The starting design is a 65-residue minibinder that lays two helices and their connecting loop against ribonuclease VapC from the TACK group. Every structure and outcome here is a computed view of the interface, not a laboratory measurement.

Target sequence: MIVVDASALSAFLLKEPGWRTISRYIARSTSVDLVVKEAANAIWKAHMRGLVDRSAALRLLEILLSLVEKNIELEPEAAYLPDAFRLALDLRITVYDALYIAQALRREAPLLTLDEKQAEAAAKSGVDVISRDAPP

Starting binder: MKKLEDLTEEELKIYKKMQKEFEELKEEIKIAKKSGNYLFAEYLKELKDVFGKEIEEFKKKIEKR

Here is the predicted structure of the unmutated complex.
């Protein structure tokens, strides 16, 4: 099972570069529950930028909610917060980003991310990173 | 396969990767249906159709050169 962060999930939903790689993993993935808010906000930003209209944005939210109900296994971010906070201090990243790395470490799972800074931080922690053009 | 010998080595790599990715999308649609997520399965079908058009555009570019 693979950990998906908000950059990967939102890129898939918004058809941003790399979405085809992400599509291979989404249906059998895990994340922290923070990912839902972050992805919803990414959809909202896309609408505010004129990239998706109102009806498309609402449909993408419904798809996001169905994914986390049926496919993406969510874990409470609170279970990871102490480890994530220490990682954030050590790696000089946000606590939000560190939550996904903390989950990947504890589950001994790779992290799927399209954020270069996140990928670098995960690699420094010993997490296997899957990115835009990773082989299956 | 009758046009494969007209492709450069780089073009052939790209085309084979596209075909593999297209087949993976078809498999993900089956998985989504089996999980009961018909909304997601329909979204994946839309993505597959978009990608199918990209593959056809790639083939047209090669045919024009």
């Amino acid at each position: 099972m693979i950990v998906v962060d908000a950059s990967a999930l939102s890129a898939f939903l918004l058809k941003e570069p790399g979405w085809r790689t992400i599509s291979r993993y989404i249906a059998r993935s895990t994340s922290v529950d923070l990912v839902v808010k972050e992805a919803a906000n990414a959809i909202w930003k896309a609408h505010m930028r004129g990239l998706v209209d109102r009806s498309a944005a609402l449909r993408l939210l419904e798809i996001l909610l169905s994914l986390v109900e049926k496919n993406i296994e969510l874990e409470p971010e609170a279970a990871y917060l102490p480890d994530a906070f220490r990682l954030a201090l050590d790696l000089r990243i946000t606590v939000y980003d560190a939550l996904y790395i903390a989950q990947a470490l504890r589950r001994e799972a790779p992290l799927l991310t399209l954020d270069e800074k996140q990928a670098e931080a995960a690699a420094k922690s010993g997490v296997d990173v899957i990115s835009r053009d990773a082989p299956p | 396969m009758k046009k494969l010998e007209d492709l450069t080595e780089e073009e052939l790599k790209i085309y084979k990767k596209m075909q593999k990715e297209f087949e993976e999308l078809k498999e993900e649609i089956k998985i989504a249906k089996k999980s009961g997520n018909y909304l997601f399965a329909e979204y994946l079908k839309e993505l597959k159709d978009v990608f199918g058009k990209e593959i056809e555009e790639f083939k047209k570019k090669i045919e024009k050169r």

The binder's second helix sets Leu39, Phe40, Tyr43, Leu44 and Leu47 against a largely hydrophobic target surface that includes Phe12, Trp19, Ile63 and Leu67. Its first helix presents glutamates to target Arg20, Arg24 and Arg28, and its loop hydrogen-bonds to target Ser66, Lys70 and Asn71. Each variant is an edited copy of the best binder so far, called the incumbent.

The first variant has arginine in place of Glu24, phenylalanine in place of Leu44 and lysine in place of Glu46. The glutamates pair with target Arg24 and Arg59, and the leucine touches target Phe12. With these edits introduced, predicted affinity falls sharply. No reliable pose emerges, plausibly because salt bridges give way to repulsion between positive charges.

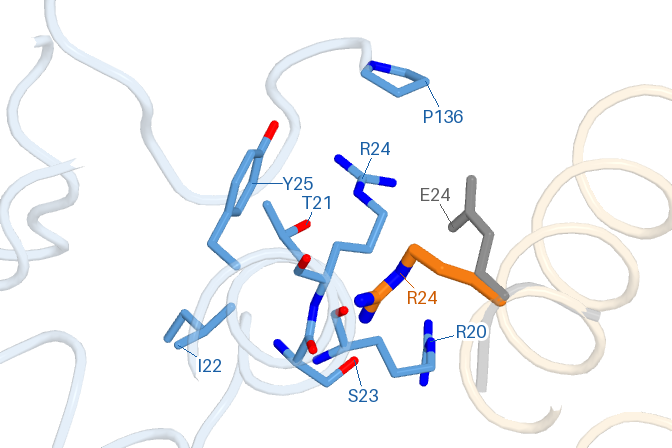
Arginine (orange) in place of Glu24 (gray), overlaid on the earlier pose near target Arg20 and Arg24 (blue). Dashes in these pictures mark polar contacts in a single prediction; the text goes by what most predictions agree on, which may be fewer bonds.

Next come isoleucine in place of Glu21, methionine in place of Leu25 and glutamine in place of Glu28. The glutamates pair with target Arg20 and Arg28, while the leucine rests on target Trp19. This variant is predicted to bind better and becomes the incumbent. Ile21 lies against target Arg24, Met25 meets target Ser23, and Gln28 hydrogen-bonds to the target backbone at Arg24, Ile26 and Ala27. An amide can donate hydrogen bonds where a carboxylate cannot, which may help, although no edit is isolated.

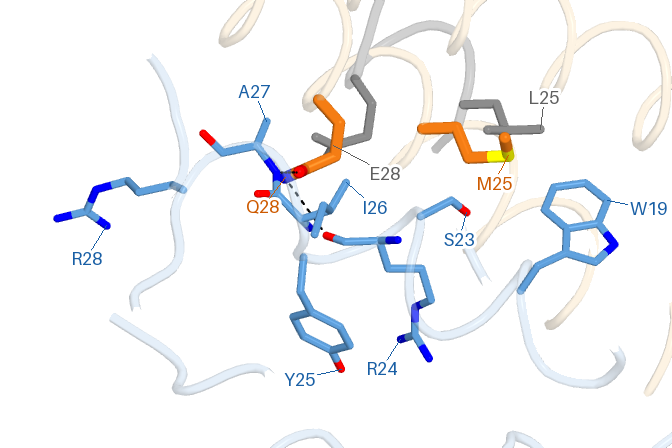
Glutamine in place of Glu28 and methionine in place of Leu25, with target Trp19 and Ser23 through Arg28.

Threonine in place of Glu24, glutamine in place of Met25, arginine in place of Leu39 and valine in place of Phe40 alter contacts with target Arg24, Ser23, Ile63 and Phe12, respectively. Predicted binding goes down steeply. The binder cannot be placed with confidence, and the cause could lie in either helix.

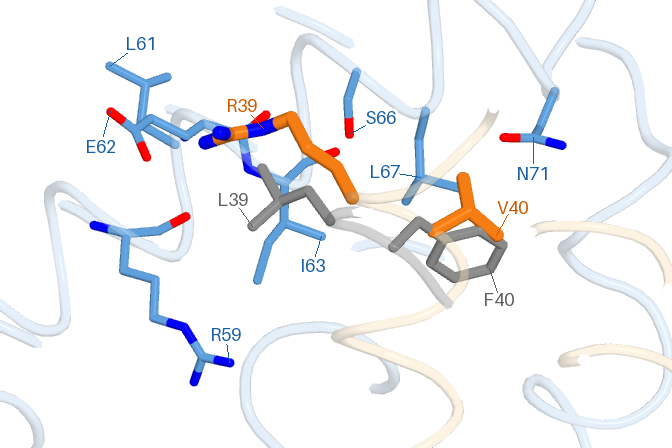
Valine in place of Phe40 and arginine in place of Leu39, overlaid near target Glu62, Ile63 and Leu67.

Another variant has glutamate in place of Lys20, valine in place of Phe40 and phenylalanine in place of Tyr43. The lysine lies near target Arg24, both rings touch target Phe12, and the tyrosine hydrogen-bonds to the backbone of target Leu13. The combination greatly weakens modelled binding. Its pose is uncertain, so contacts offer no explanation.

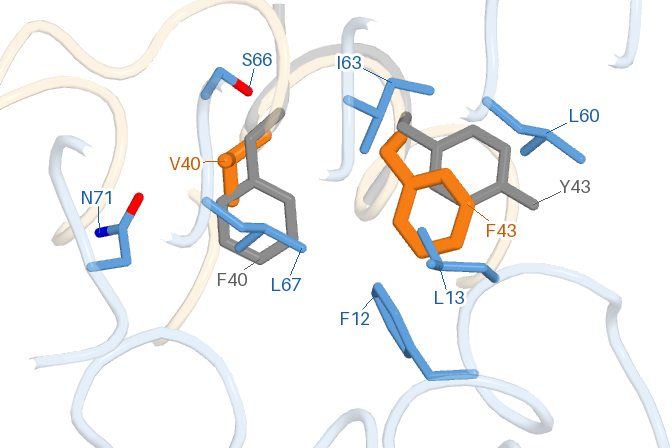
Valine in place of Phe40 and phenylalanine in place of Tyr43, overlaid near target Phe12, Leu13 and Leu67.

Serine in place of Met25 and tryptophan in place of Ser35 accompany tryptophan in place of Phe40 and arginine in place of Tyr43. The old residues reach target Ser23, Asn71 and the Phe12 patch. Modelling suggests that these edits severely hinder recognition. No dependable pose results, perhaps because added bulk and charge disrupt the fit.

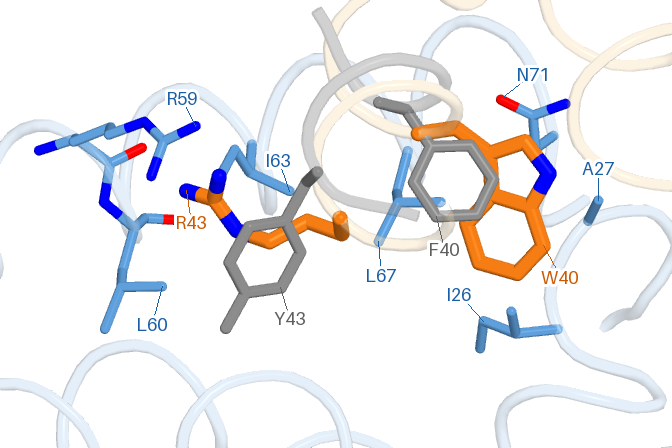
Tryptophan in place of Phe40 and arginine in place of Tyr43, overlaid near target Arg59, Ile63 and Leu67.

Tyrosines in place of Ile14 and Ile21, which touch target Pro136 and Arg24, join isoleucine in place of Phe40 on the hydrophobic patch. Should these edits be adopted, the target is expected to be held far more weakly. The placement is unresolved, leaving the responsible edit unknown.

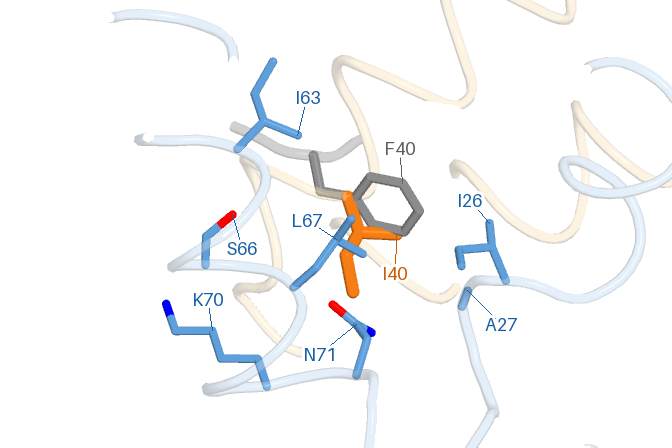
Isoleucine in place of Phe40, overlaid near target Ile26, Ala27 and Leu67.

The next variant has arginine in place of Lys17, alanine in place of Met18 and isoleucine in place of Met25. The originals respectively pair with target Asp133, graze target Pro136 and touch target Ser23. With these edits introduced, predicted affinity falls. Ile25 keeps its contact, but Ala18 has no stable partner and Arg17 only brushes target Asp133 and Ala134. The lost salt bridge may contribute.

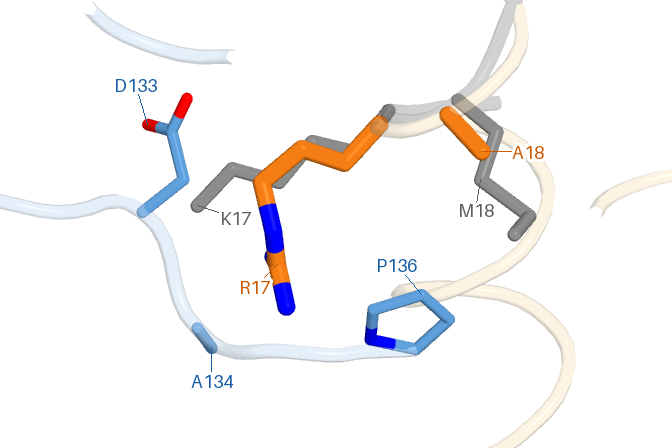
Arginine in place of Lys17 and alanine in place of Met18, with target Asp133, Ala134 and Pro136.

Arginine in place of Leu47 changes a side chain resting against target Phe12, Lys15 and Trp19. This variant is predicted to bind much worse. Arg47 hydrogen-bonds to the backbone of target Leu13, but loses the packing on target Phe12 and brings its charge near target Lys15. In these surroundings, the new bond probably does not repay those costs.

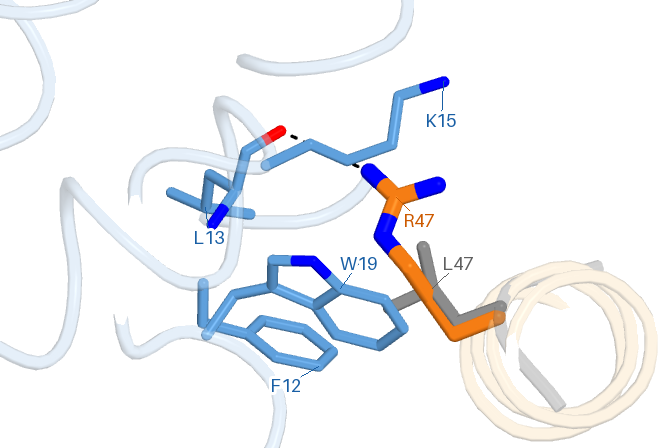
Arginine in place of Leu47, with target Phe12, Leu13, Lys15 and Trp19.

Leucine in place of Met25, valine in place of Phe40 and phenylalanine in place of Tyr43 revisit the contacts with target Ser23 and the Phe12 patch. Computed binding goes down markedly. Without a trustworthy pose, the loss cannot be traced to a particular contact.

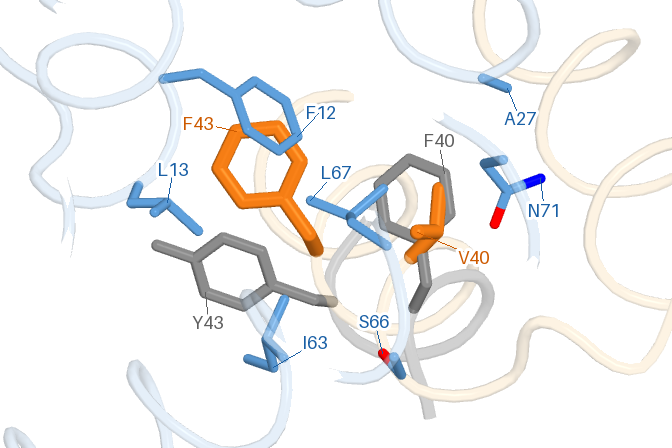
Phenylalanine in place of Tyr43 and valine in place of Phe40, overlaid near target Phe12, Ile63 and Leu67.

Asparagine in place of Lys17, aspartate in place of Ile21 and glutamate in place of Phe40 affect contacts with target Asp133, Arg24 and the hydrophobic patch. Together they greatly weaken predicted binding. No clear pose forms; pressing a carboxylate against nonpolar side chains is one likely cost.

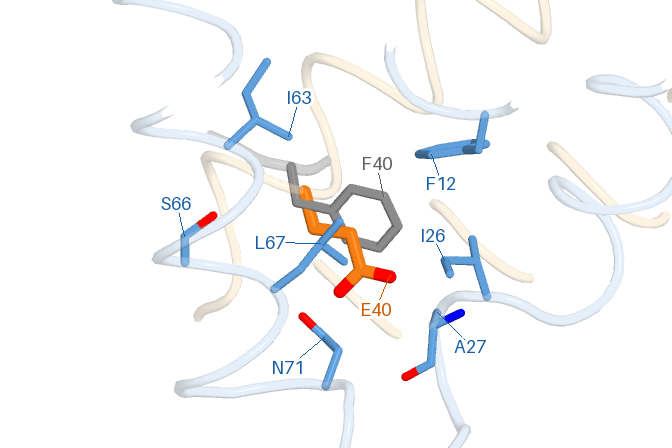
Glutamate in place of Phe40, overlaid near target Phe12, Ile26 and Leu67.

Aspartate in place of Asn37 comes with phenylalanine in place of Tyr43 and asparagine in place of Phe51. Asn37 hydrogen-bonds to target Ser66 and Asn71, Tyr43 to target Leu13, and Phe51 leans on target Arg20. Modelling suggests that recognition suffers badly. The pose is doubtful, possibly in part because aspartate lacks the amide donor available to the loop.

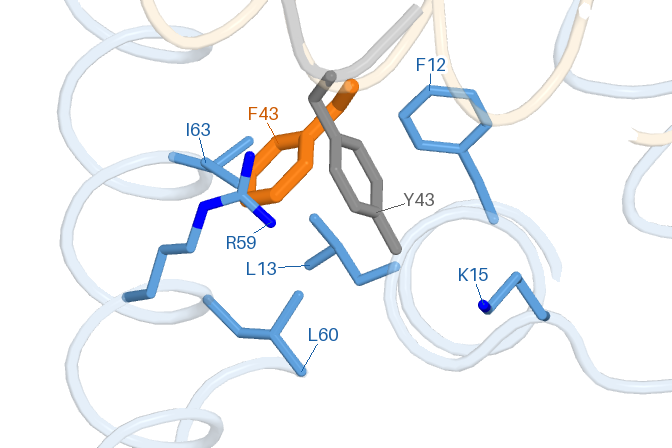
Phenylalanine in place of Tyr43, overlaid near target Phe12, Leu13 and Leu60.

Asparagine in place of Gln28, tryptophan in place of Ser35 and methionine in place of Leu47 change residues that meet the target around Ile26, Asn71 and Trp19, respectively. If they are adopted, the predicted hold is far weaker. The binder finds no definite placement. A shorter amide might miss the target backbone, or tryptophan might crowd the loop.

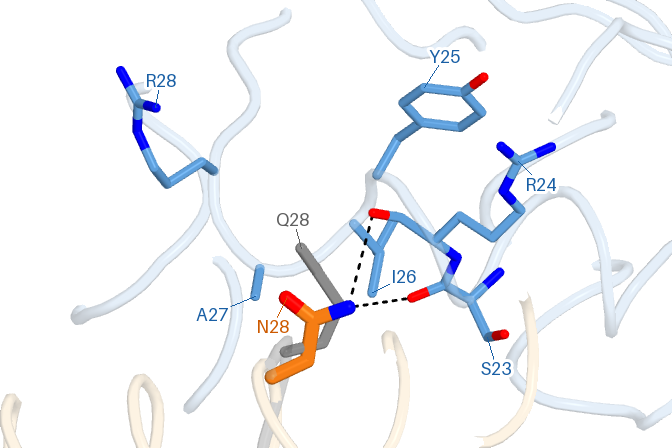
Asparagine in place of Gln28, with target Arg24, Ile26 and Ala27.

Valine in place of Phe40 now appears alone, removing a ring that touches target Phe12, Ile26, Ala27, Leu67 and Asn71. With this edit introduced, predicted affinity rises, and the variant becomes the incumbent. Val40 retains only target Leu67, but binder Ile21, Met25 and Leu44 gain contacts with target Asp133, Arg20 and Ser23, respectively. The smaller side chain may let both helices settle better. Earlier losses involving this valine evidently depend on the accompanying edits.

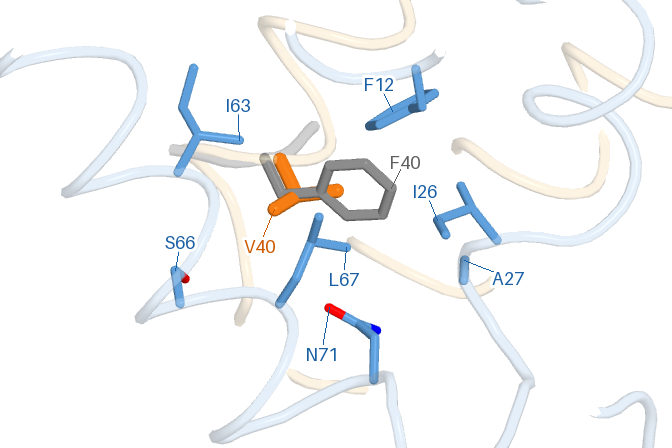
Valine in place of Phe40, with target Phe12, Ile26 and Leu67.

On this new background, arginine in place of Leu47 again alters the contact with target Phe12, Lys15 and Trp19. The variant is predicted to bind far worse. Arg47 now hydrogen-bonds to the backbone of target Phe12, yet lost packing on that residue and the nearby charge of target Lys15 still seem to outweigh the bond.

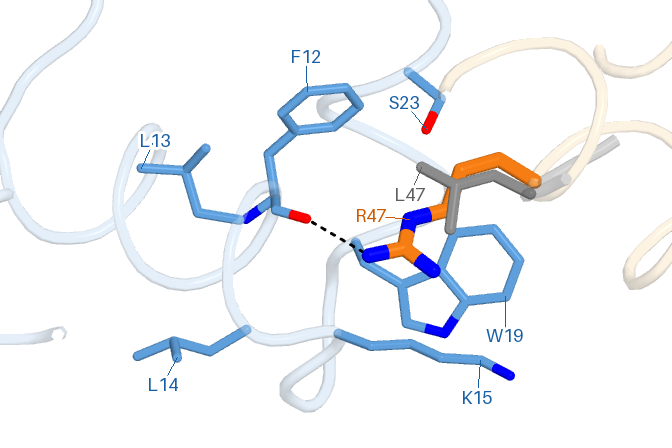
Arginine in place of Leu47, with target Phe12, Lys15 and Trp19.

Aspartates in place of Met25 and Ser35 join leucine in place of Ile31 and tryptophan in place of Tyr43. The outgoing residues touch target Ser23, Asn71, Ala27 and Phe12, among others. Predicted binding drops a long way. No reliable pose distinguishes the effects of new charge from those of new bulk.

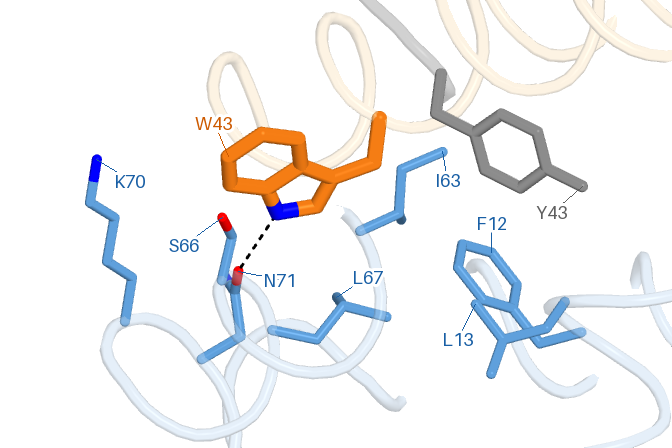
Tryptophan in place of Tyr43, with target Phe12, Leu13 and Ile63.

Phenylalanine in place of Leu47 puts a ring where leucine meets target Phe12, Lys15 and Trp19. The edit substantially weakens modelled binding. Phe47 keeps those partners and adds target Ser23, while binder Glu46 gains a salt bridge to target Lys15 and binder Lys17 loses its bridge to target Asp133. The ring may shift the binder, though the contacts hardly explain so large a loss.

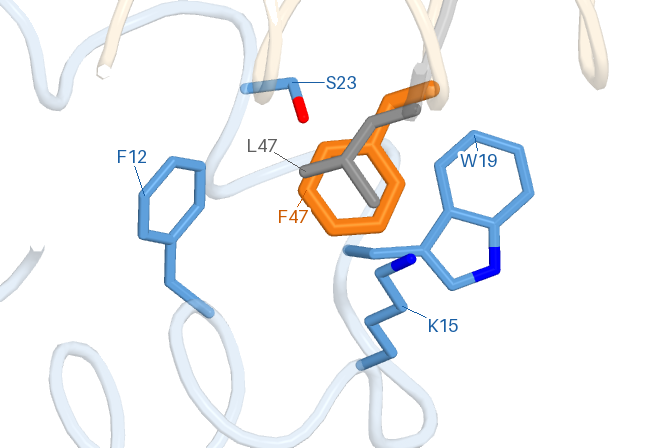
Phenylalanine in place of Leu47, with target Phe12, Lys15, Trp19 and Ser23.

Glutamate in place of Gln28, glycine in place of Asn37 and valine in place of Tyr43 all replace residues that hydrogen-bond to the target backbone, around Ile26, Ser66 and Leu13. Modelling suggests that they hinder recognition. The binder adopts a different pose: Glu28 pairs with target Arg20 and Arg24, Val43 touches target Phe12 and Leu67, and Gly37 has no lasting contact. The backbone bonds probably help set the binder's position.

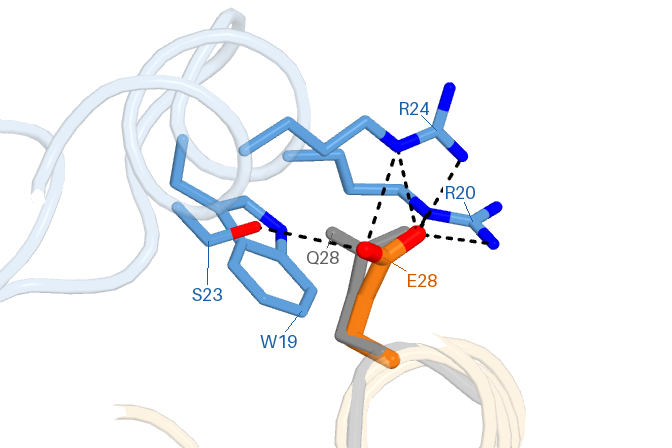
Glutamate in place of Gln28 near target Arg20, Ser23 and Arg24, with the old binder overlaid on the variant's pose.

Leucine in place of Gln19, which has no regular target partner, accompanies aspartate in place of Asn37 and phenylalanine in place of Tyr43, which bond to target Ser66, Asn71 and Leu13. Should these be adopted, a much weaker hold is expected. The pose is again uncertain, as in the other variant with Asp37, although that edit is not isolated.

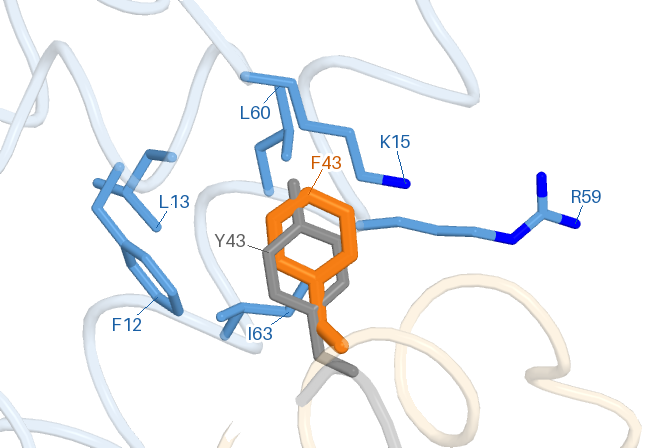
Phenylalanine in place of Tyr43, with target Phe12, Leu13 and Ile63.

Aspartate in place of Glu24 and threonine in place of Ala32 come with phenylalanine in place of Tyr43 and arginine in place of Leu47. The old residues respectively pair with target Arg24, graze target Ala27 and Asn71, bond to target Leu13, and rest on target Phe12, Lys15 and Trp19. With these edits introduced, predicted affinity rises, and the variant becomes the incumbent. Asp24 and Thr32 keep their predecessors' contacts. Phe43 preserves the ring packing but gives up the hydrogen bond, while Arg47 bonds to the backbone of target Phe12 and Leu13 and lies along target Lys15 and Trp19 without the earlier close approach of charges. Removing the tyrosine hydroxyl may give arginine better access to that backbone, but no variant tests this pair alone.

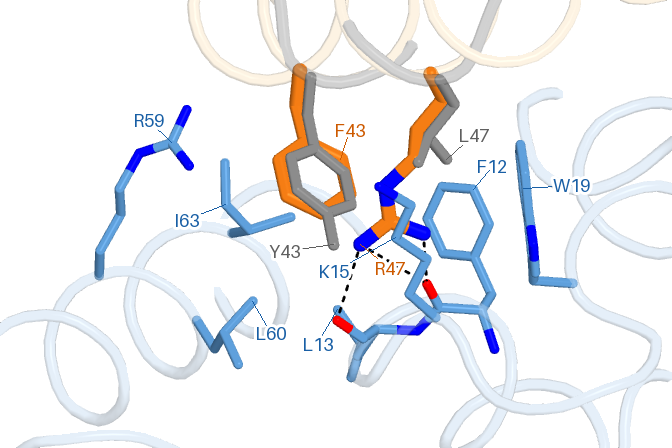
Phenylalanine in place of Tyr43 and arginine in place of Leu47, with target Phe12, Leu13, Lys15 and Trp19.

This last variant is the best overall, with a confidently modelled interface and far better predicted binding than the start. It carries forward Ile21, Met25, Gln28 and Val40, and adds Asp24, Thr32, Phe43 and Arg47.

Final binder: MKKLEDLTEEELKIYKKMQKIFEDMKEQIKITKKSGNYLVAEFLKERKDVFGKEIEEFKKKIEKR

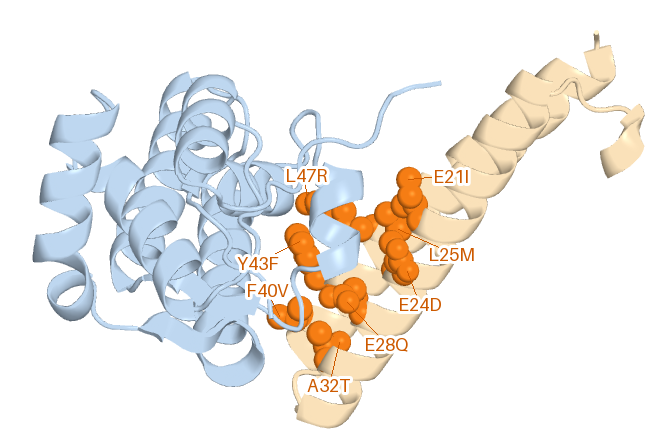
The final complex, with the target pale blue, the binder pale orange and side chains that differ from the start as orange spheres.

The predictions favor a binder that covers the target's hydrophobic surface with well-sized side chains: Leu39 on target Ile63, a compact Val40 on target Leu67, and Leu44 and a six-membered aromatic ring at 43 on target Phe12. On the first helix, Ile21 and Met25 extend that packing along target Trp19 to Arg24. Neutral amides at binder positions 28 and 37 engage the target backbone, with Ser35 bonding to target Asn71. Around them, acidic residues at binder positions 24, 46 and 54 meet target Arg24, Arg59 and Arg20, and binder Lys17 meets target Asp133.

Binder positions 43 and 47 appear best chosen together, as tyrosine with leucine or, as in the final design, phenylalanine with arginine. The predictions argue most directly against arginine or phenylalanine at 47 while Tyr43 remains. Less certainly, because the edits come in groups, they disfavor Phe43 alongside Leu47, reversing the charges that face the target's arginines, replacing the amides at 28 and 37, and adding bulk or charge at 35 or 40.